The target is an RNA-binding protein from Hyphomicrobiales, or possibly one domain of it: MARRHGSGSSSDDREPDGGAERQRLDKWLVYARFAKTRTVSSELVENGRVRINGARVTNPARALVVGDVLTLALPHATRVVRVLAVAERRGSFPDAQTLYTEVS

The starting design is a helical minibinder of 89 residues: MTAEEKVREMERLFRLVEALVRRGARDAREMERFFIELAEASAEMAEANPLIIAMLEAIDAAAENGGPDERFVEKARRALERFIRRVRQ

This is the structural model for those sequences.
């Protein structure tokens, strides 16, 4: 559920909760285009294919934050990426690429 | 890469994973560096991905147990043997 708590107009200085941007791992993987759908994303996480900062995560709702390093053991390749941003939707391929950088 | 270069590199990485599994995690930097090496190997050698997955599983099992899980170390060793056979054909 996206929170729209009466700040209907955007604020350039809006502070996220706790001062750091956070997002559910399963949503982020979809928005970053590592998974096509939320269901595929949840399965990827539940099957132990994702690590955050070296630790395996099996909870798709696990919050990640900007700066986290993800290790993604995908069927065809293993990738290590650093989270640069979160997103509100699954955008284009260029938009998705702005969400992370390859560590290797 | 020649077959023997591929074998040498993956044997090196397997020895590193054995060391990490037996010592346990030291810190996030050591693990991040190792994961980066695995990602580099994956990019260079598509045939290495199943072995890389088995290595990652062995690391996960060790973290959960607080020490090595020989079932997963042996699974990774067998994956190394399969990799070696494959690249030498």
């Amino acid at each position: 559920m996206a929170r729209r708590h009466g700040s209907g107009s955007s604020s350039d200085d809006r502070e996220p909760d706790g001062g750091a941007e956070r997002q559910r791992l399963d949503k982020w993987l979809v928005y970053a285009r590592f998974a096509k759908t939320r269901t595929v994303s949840s399965e990827l996480v539940e099957n132990g294919r994702v690590r955050i900062n070296g630790a395996r995560v099996t909870n798709p709702a696990r919050a990640l934050v900007v700066g986290d390093v993800l290790t993604l053991a995908l069927p065809h390749a293993t990738r290590v990426v650093r989270v640069l941003a979160v997103a509100e939707r699954r955008g284009s391929f260029p938009d998705a690429q702005t969400l992370y950088t390859e560590v290797s | 890469m020649t077959a023997e270069e591929k074998v040498r590199e993956m044997e090196r990485l397997f020895r590193l994973v054995e060391a990490l599994v037996r010592r346990g995690a030291r810190d996030a930097r050591e693990m991040e560096r190792f994961f980066i090496e695995l990602a580099e190997a994956s990019a260079e050698m598509a045939e290495a991905n199943p072995l890389i997955i088995a290595m990652l599983e062995a690391i996960d099992a060790a973290a959960e147990n607080g020490g090595p899980d020989e079932r997963f170390v042996e699974k990774a060793r067998r994956a190394l043997e399969r990799f070696i056979r494959r690249v030498r054909q």

The site comprises target strands bearing Arg51, Thr71 and Thr78 through Val80, together with neighbouring loops. The binder's second helix lies against these strands, while its third presents Asn49 to the target backbone and acidic side chains to target Arg49, Arg51 and Arg56. All structures and binding outcomes described here are computed, not measured.

## Variant 1: A43Q+I52V+F72V

Binder Ile52 rests on target Thr78, whereas Ala43 and Phe72 make no lasting contact. The substitutions are predicted to render the binder far more potent, and this variant becomes the working design. Gln43 hydrogen-bonds to the Thr78 backbone, Val52 preserves the packing, and Val72 stays off the target. The new bond plausibly helps, although no substitution is isolated.

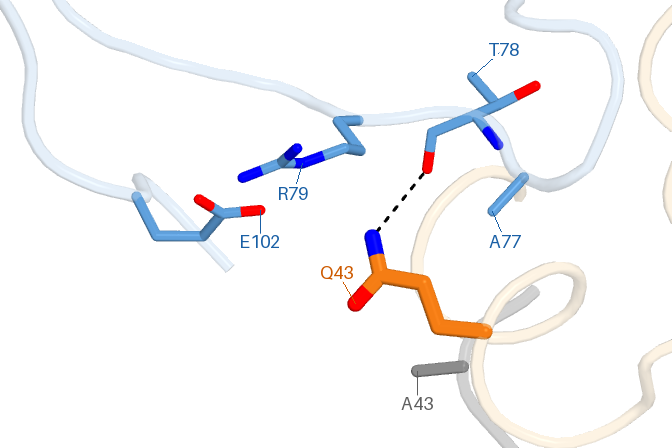
A43Q, with the old side chain gray and the new one orange, beside target Ala77, Thr78, Arg79 and Glu102 in blue. Each close-up shows one of several predicted models, with close polar atoms joined by dashes; a bond that most other predictions lack is treated as absent in the text.

## Variant 2: F35Y+A39V+E64K

Binder Phe35 lies against target Arg51, Gly54 and Thr71, Ala39 meets Thr78 and Arg79, and Glu64 pairs with Arg56. In the model, this mutant looks like a large step backward. No reliable binding mode emerges. Added bulk may crowd the strands, and lysine may repel Arg56.

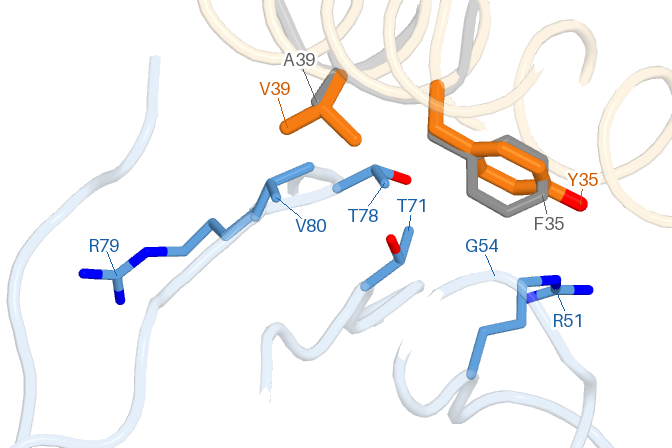
F35Y+A39V overlaid on the earlier pose, near target Arg51, Gly54, Thr71 and Thr78.

## Variant 3: M31R

Binder Met31 has no persistent partner on the target. All told, the variant is predicted to bind more strongly, and it becomes the working design. Arg31 hydrogen-bonds to the backbone of target Gly54, and binder Glu32 settles against target Asn53 and Val69. A long hydrogen-bond donor probably secures this loop in a way methionine cannot.

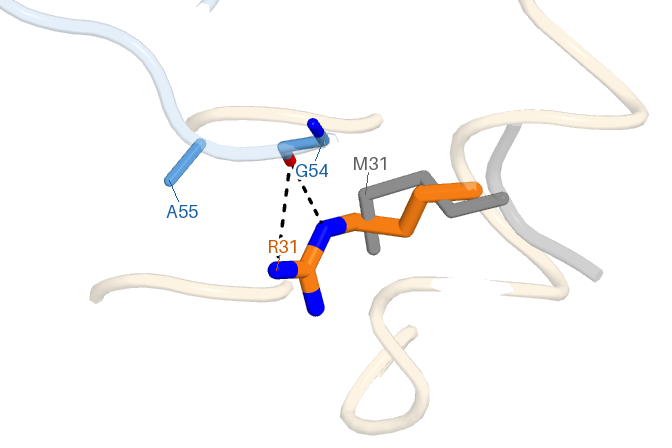
M31R beside target Gly54 and Ala55.

## Variant 4: R26S+F35Q+A39G

Binder Arg26 occupies a loop off the interface, while Phe35 covers target Arg51, Gly54 and Thr71, and Ala39 meets Thr78 and Arg79. With these substitutions the modelled complex stays about as strong, and the working design is retained. Gln35 keeps the ring's partners and adds hydrogen bonds to Thr71 and the Gly54 backbone, perhaps compensating for lost aromatic surface. Gly39 only grazes Thr78.

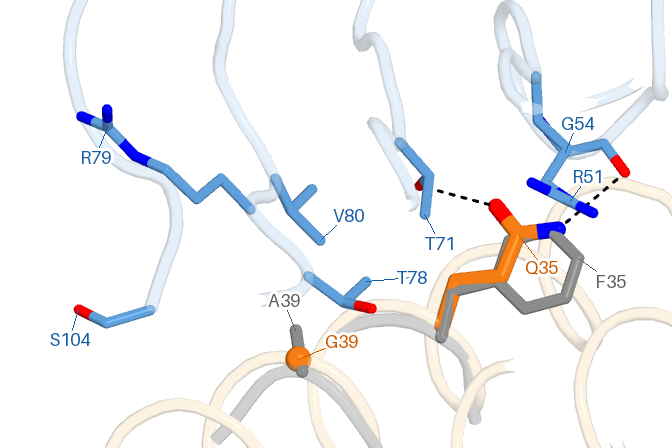
F35Q+A39G near target Arg51, Gly54, Thr71 and Thr78.

## Variant 5: E32D+F35I+D60H

Binder Glu32 touches target Asn53 and Val69, Phe35 covers the patch around Gly54, and Asp60 forms salt bridges with Arg51 and Arg56. Once all are replaced, the binder is expected to bind far more loosely. It cannot be placed with confidence, possibly because histidine removes a charge pairing while the shorter side chains give up packing.

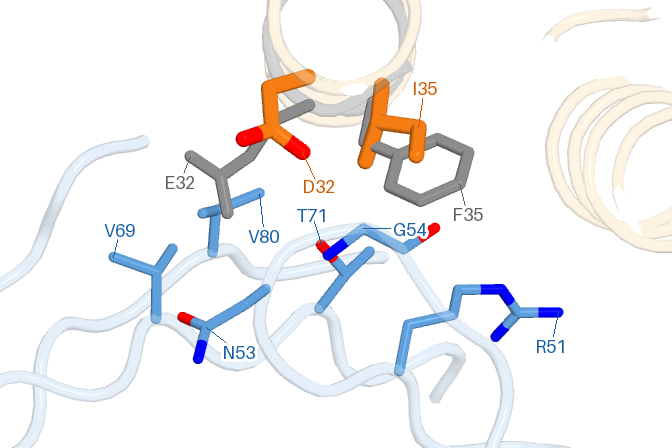
E32D+F35I overlaid on the earlier pose, near target Arg51, Asn53, Val69 and Thr71.

## Variant 6: F35Q

Here only binder Phe35 changes, over target Arg51, Gly54 and Thr71. The prediction leaves the binder about equally potent, and the substitution is not carried forward. Glutamine again retains the packing and hydrogen-bonds to Thr71 and the Gly54 backbone, suggesting that this partly polar patch accepts an amide as readily as a ring.

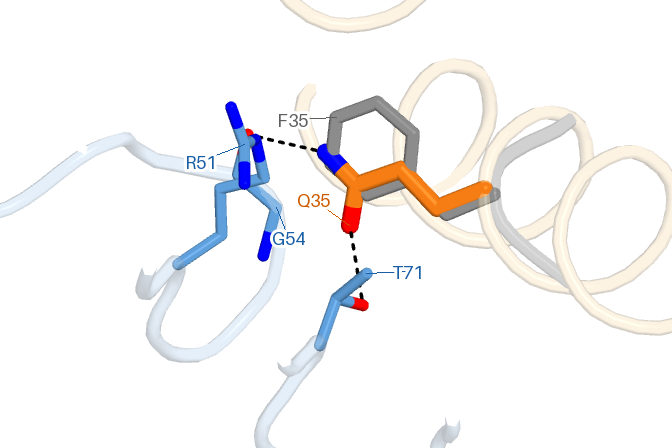
F35Q against target Arg51, Gly54 and Thr71.

## Variant 7: E32L+Q43G+N49L

Binder Glu32 contacts target Asn53 and Val69, and Gln43 now hydrogen-bonds to Ser104 as well as Thr78. Binder Asn49 bonds to the backbone of target Leu74, Pro75 and Thr78, and to the Thr78 side chain. Computationally, the mutant looks like a major setback. No dependable complex results. Neither glycine nor leucine can form side-chain hydrogen bonds, so loss of the network around Thr78 is a likely contributor.

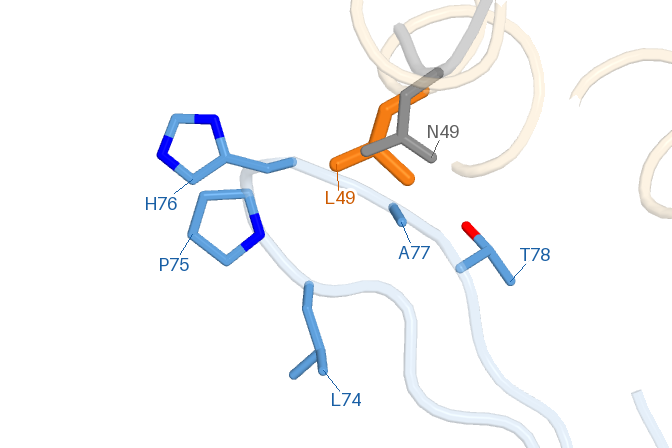
N49L overlaid on the earlier pose, beside target Leu74 through Thr78.

## Variant 8: A39G+E40R+S42M

Binder Ala39 sits on target Thr78 and Arg79, Glu40 brushes Ser104, and Ser42 hydrogen-bonds to the Thr78 backbone. Overall, the variant is predicted to bind much more weakly. Arg40 rests on target Ser104 and makes a main-chain hydrogen bond with Val103, but Gly39 and Met42 scarcely reach the target, and binder Arg31 and Glu32 lose their contacts. Replacing the serine hydroxyl with a bulky group may help displace the helix.

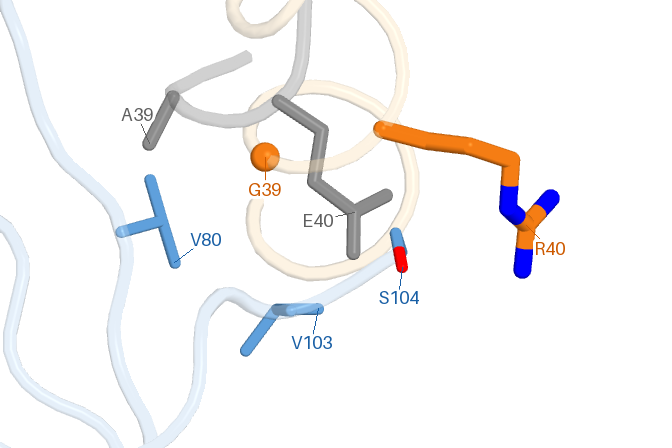
A39G+E40R near target Val80, Val103 and Ser104, with the old binder overlaid on the new pose.

## Variant 9: R31Y+Q43D+L56G

Binder Arg31 and Gln43 bond to the target backbone at Gly54 and Thr78, respectively, and Leu56 leans on Arg51. Once these substitutions are made, modelled binding is far looser. The binder's position becomes uncertain. It may suffer from losing both backbone bonds, while glycine removes packing and could destabilise the third helix.

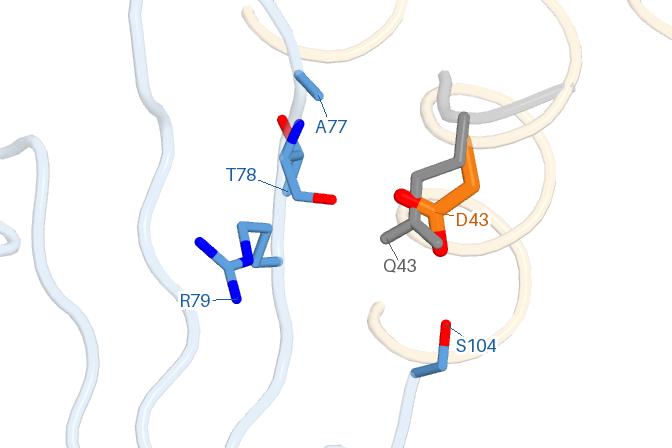
Q43D overlaid on the earlier pose, near target Ala77, Thr78, Arg79 and Ser104.

## Variant 10: L16E+E40R+E57D

Binder Leu16, in the first helix, is off the interface, while Glu40 skims target Ser104 and Glu57 pairs with Arg49. The substitutions are predicted to leave potency about equal and are not retained. Arg40 lies against Ser104, and Asp57 forms salt bridges with Arg49, Arg51 and Arg56, so the conserved negative charge probably suffices. Tolerance of E40R here, and of A39G in variant 4, points to S42M or the combination as the problem in variant 8.

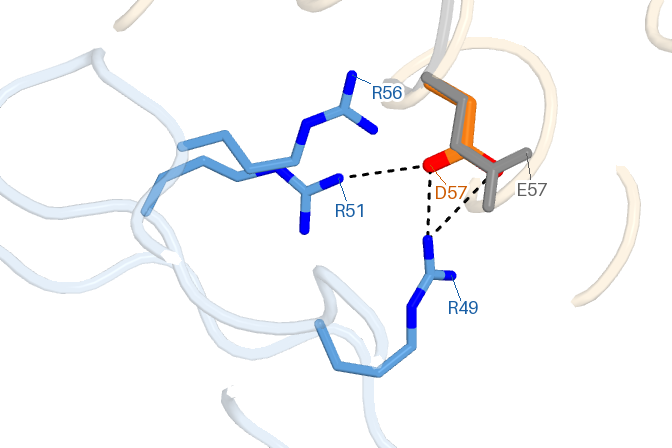
E57D among target Arg49, Arg51 and Arg56.

## Variant 11: I36Y+Q43E+N49Q

Binder Ile36 contacts target Val80 and Val103, while Gln43 and Asn49 supply hydrogen bonds around Thr78. In the calculation, this mutant looks like a wash, and the working design stands. Gln49 bonds to the backbone of target Leu74, Ala77 and Thr78, probably preserving asparagine's role. Tyr36 keeps only Val103, and Glu43 approaches the like-charged target Glu102. The contacts do not explain why these apparent drawbacks cost so little.

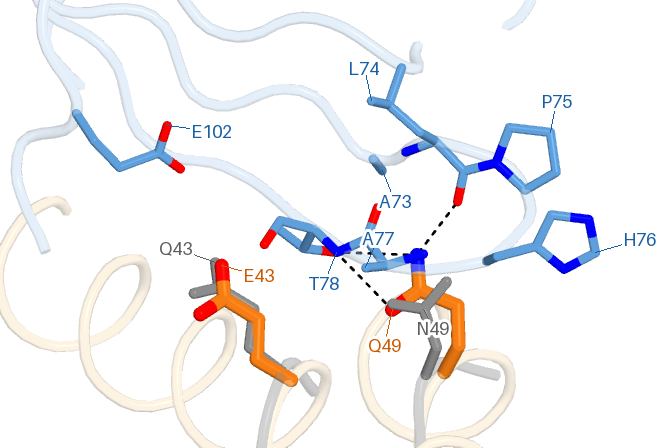
Q43E+N49Q near target Leu74, Ala77, Thr78 and Glu102.

## Variant 12: F35I

Binder Phe35, which spans target Arg51, Gly54 and Thr71, becomes isoleucine. On balance, the variant is expected to bind more weakly. Ile35 reaches only Thr71, and binder Glu32 and Val52 lose target Val69 and Thr78, respectively. A short, β-branched side chain seems unable to cover the patch.

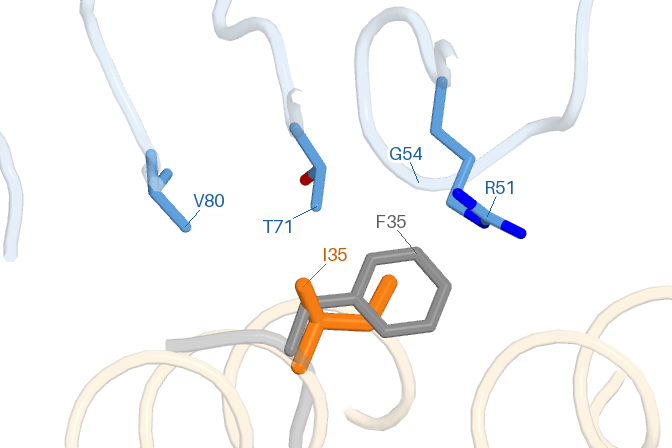
F35I near target Arg51, Gly54, Thr71 and Val80.

## Variant 13: I36M+A39R+E57N

Binder Ile36 meets target Val80 and Val103, Ala39 faces Thr78 and Arg79, and Glu57 pairs with Arg49. Owing to these substitutions, the modelled complex weakens greatly. No convincing arrangement is found. Arginine may be too large for alanine's place, and asparagine forfeits a complementary charge.

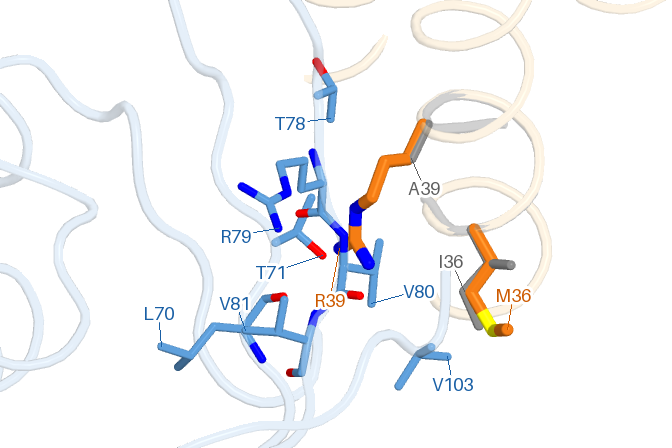
I36M+A39R overlaid on the earlier pose, near target Thr78, Arg79, Val80 and Val103.

## Variant 14: F35L

Leucine replaces binder Phe35 over target Arg51, Gly54 and Thr71. With this change, the binder is predicted to bind more loosely. Leu35 keeps the same partners, although binder Glu32 loses target Asn53. Hydrophobicity alone appears insufficient, as leucine and isoleucine offer neither the flat face of phenylalanine nor the hydrogen bonds of glutamine.

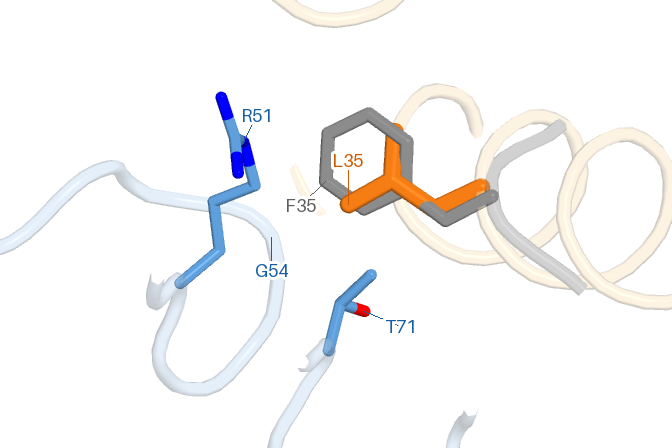
F35L against target Arg51, Gly54 and Thr71.

## Variant 15: E32K+F35W+D60L

Binder Glu32 adjoins target Asn53 and Val69, Phe35 covers the Gly54 patch, and Asp60 bridges Arg51 and Arg56. The substitutions are computed to render the binder far less potent. Its placement is unresolved. Removing acids beside an arginine-rich surface is a plausible cause, and tryptophan may also be oversized.

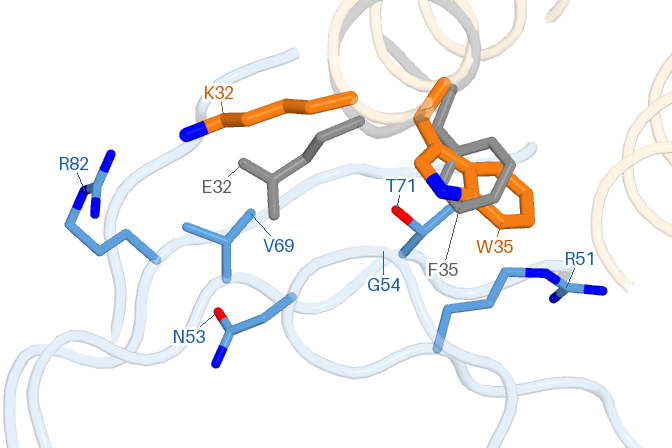
E32K+F35W overlaid on the earlier pose, near target Arg51, Asn53, Val69 and Arg82.

## Variant 16: A39I

The methyl group of binder Ala39 sits against target Thr78 and Arg79. In the model, the isoleucine mutant looks like a large step backward. This substitution alone leaves no trustworthy binding mode, suggesting that the helix passes too close to the strand to admit a bulky side chain.

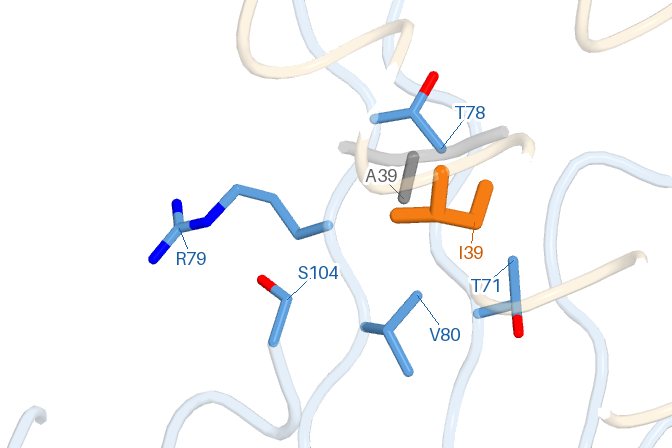
A39I near target Thr71, Thr78, Arg79 and Val80.

## Variant 17: A28N+I36W+A39Y

Binder Ala28 lightly touches target Asn53 and Gly54, Ile36 meets Val80 and Val103, and Ala39 faces Thr78 and Arg79. All told, predicted binding is much weaker. The complex has no well-defined geometry. Crowding at position 39 would agree with variant 16, though the other enlargements may contribute.

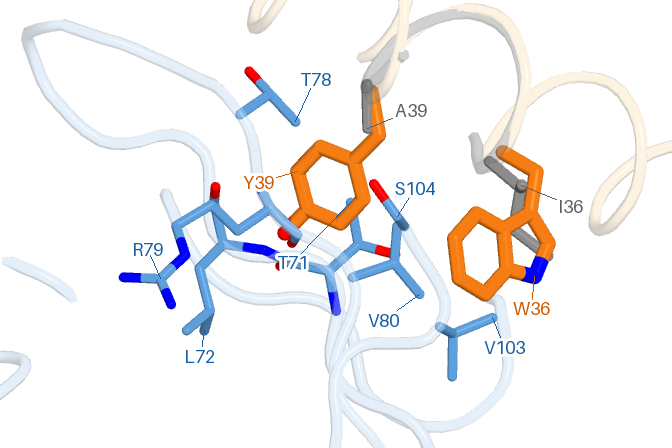
I36W+A39Y overlaid on the earlier pose, near target Thr78, Arg79, Val80 and Val103.

## Variant 18: E18L+E32L+E40K

Binder Glu18 lies off the interface, Glu32 contacts target Asn53 and Val69, and Glu40 grazes Ser104. Owing to these changes, the computed complex weakens sharply. No reliable contacts can be assigned. The loss of negative charge may disfavor this basic site, and every variant altering Glu32 fares poorly, although none changes it alone.

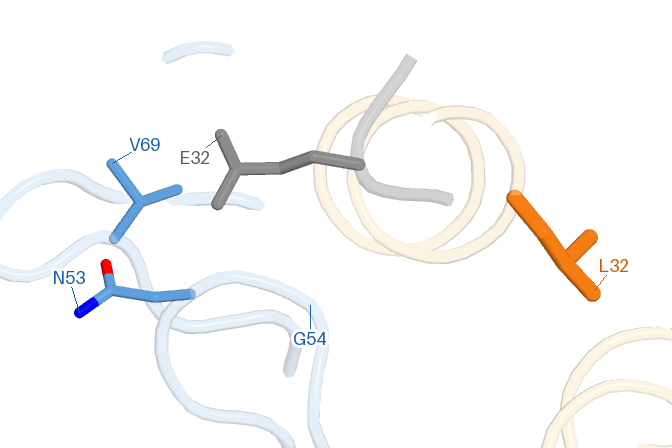
E32L overlaid on the earlier pose, beside target Asn53, Gly54 and Val69.

## The resulting design and the preferences of the site

The best design overall is variant 3, which carries M31R+A43Q+I52V+F72V. Its interface is modelled with confidence, and it is predicted to bind far more strongly than the starting design.

Its sequence is: MTAEEKVREMERLFRLVEALVRRGARDARERERFFIELAEASQEMAEANPLVIAMLEAIDAAAENGGPDERVVEKARRALERFIRRVRQ

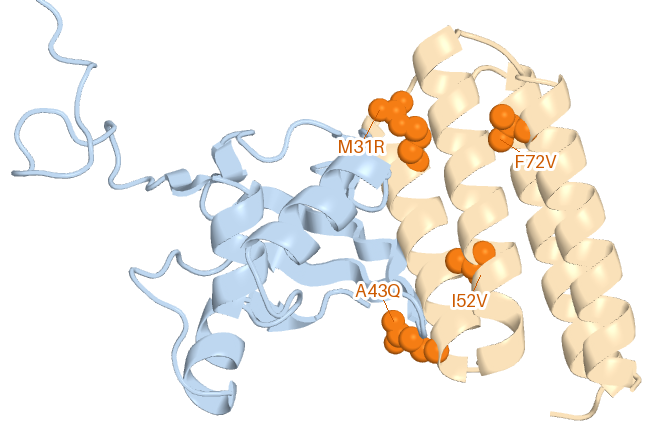
The final complex, with the target pale blue, the binder pale orange and side chains that differ from the start as orange spheres.

The predictions favor a binder that hydrogen-bonds to exposed target backbone. Binder Arg31 serves target Gly54, while Ser42, Gln43 and an amide at position 49 serve the region around Thr78, although Gln43 is replaceable in at least one combination. They also favor acids at binder positions 57, 60 and 64, facing target Arg49, Arg51 and Arg56, and retention of Glu32, though this evidence comes from combined substitutions.

Between these polar contacts, the models prefer phenylalanine or glutamine at binder position 35 and a very small residue at 39, with Ile36, Val52, Ile53 and Leu56 providing the surrounding packing. The clearest things to avoid are bulk at 39 and leucine or isoleucine at 35. Less certainly, the predictions also argue against stripping hydrogen-bonding side chains from around target Thr78, or placing neutral or positive residues opposite the target's arginine cluster where the acids now sit.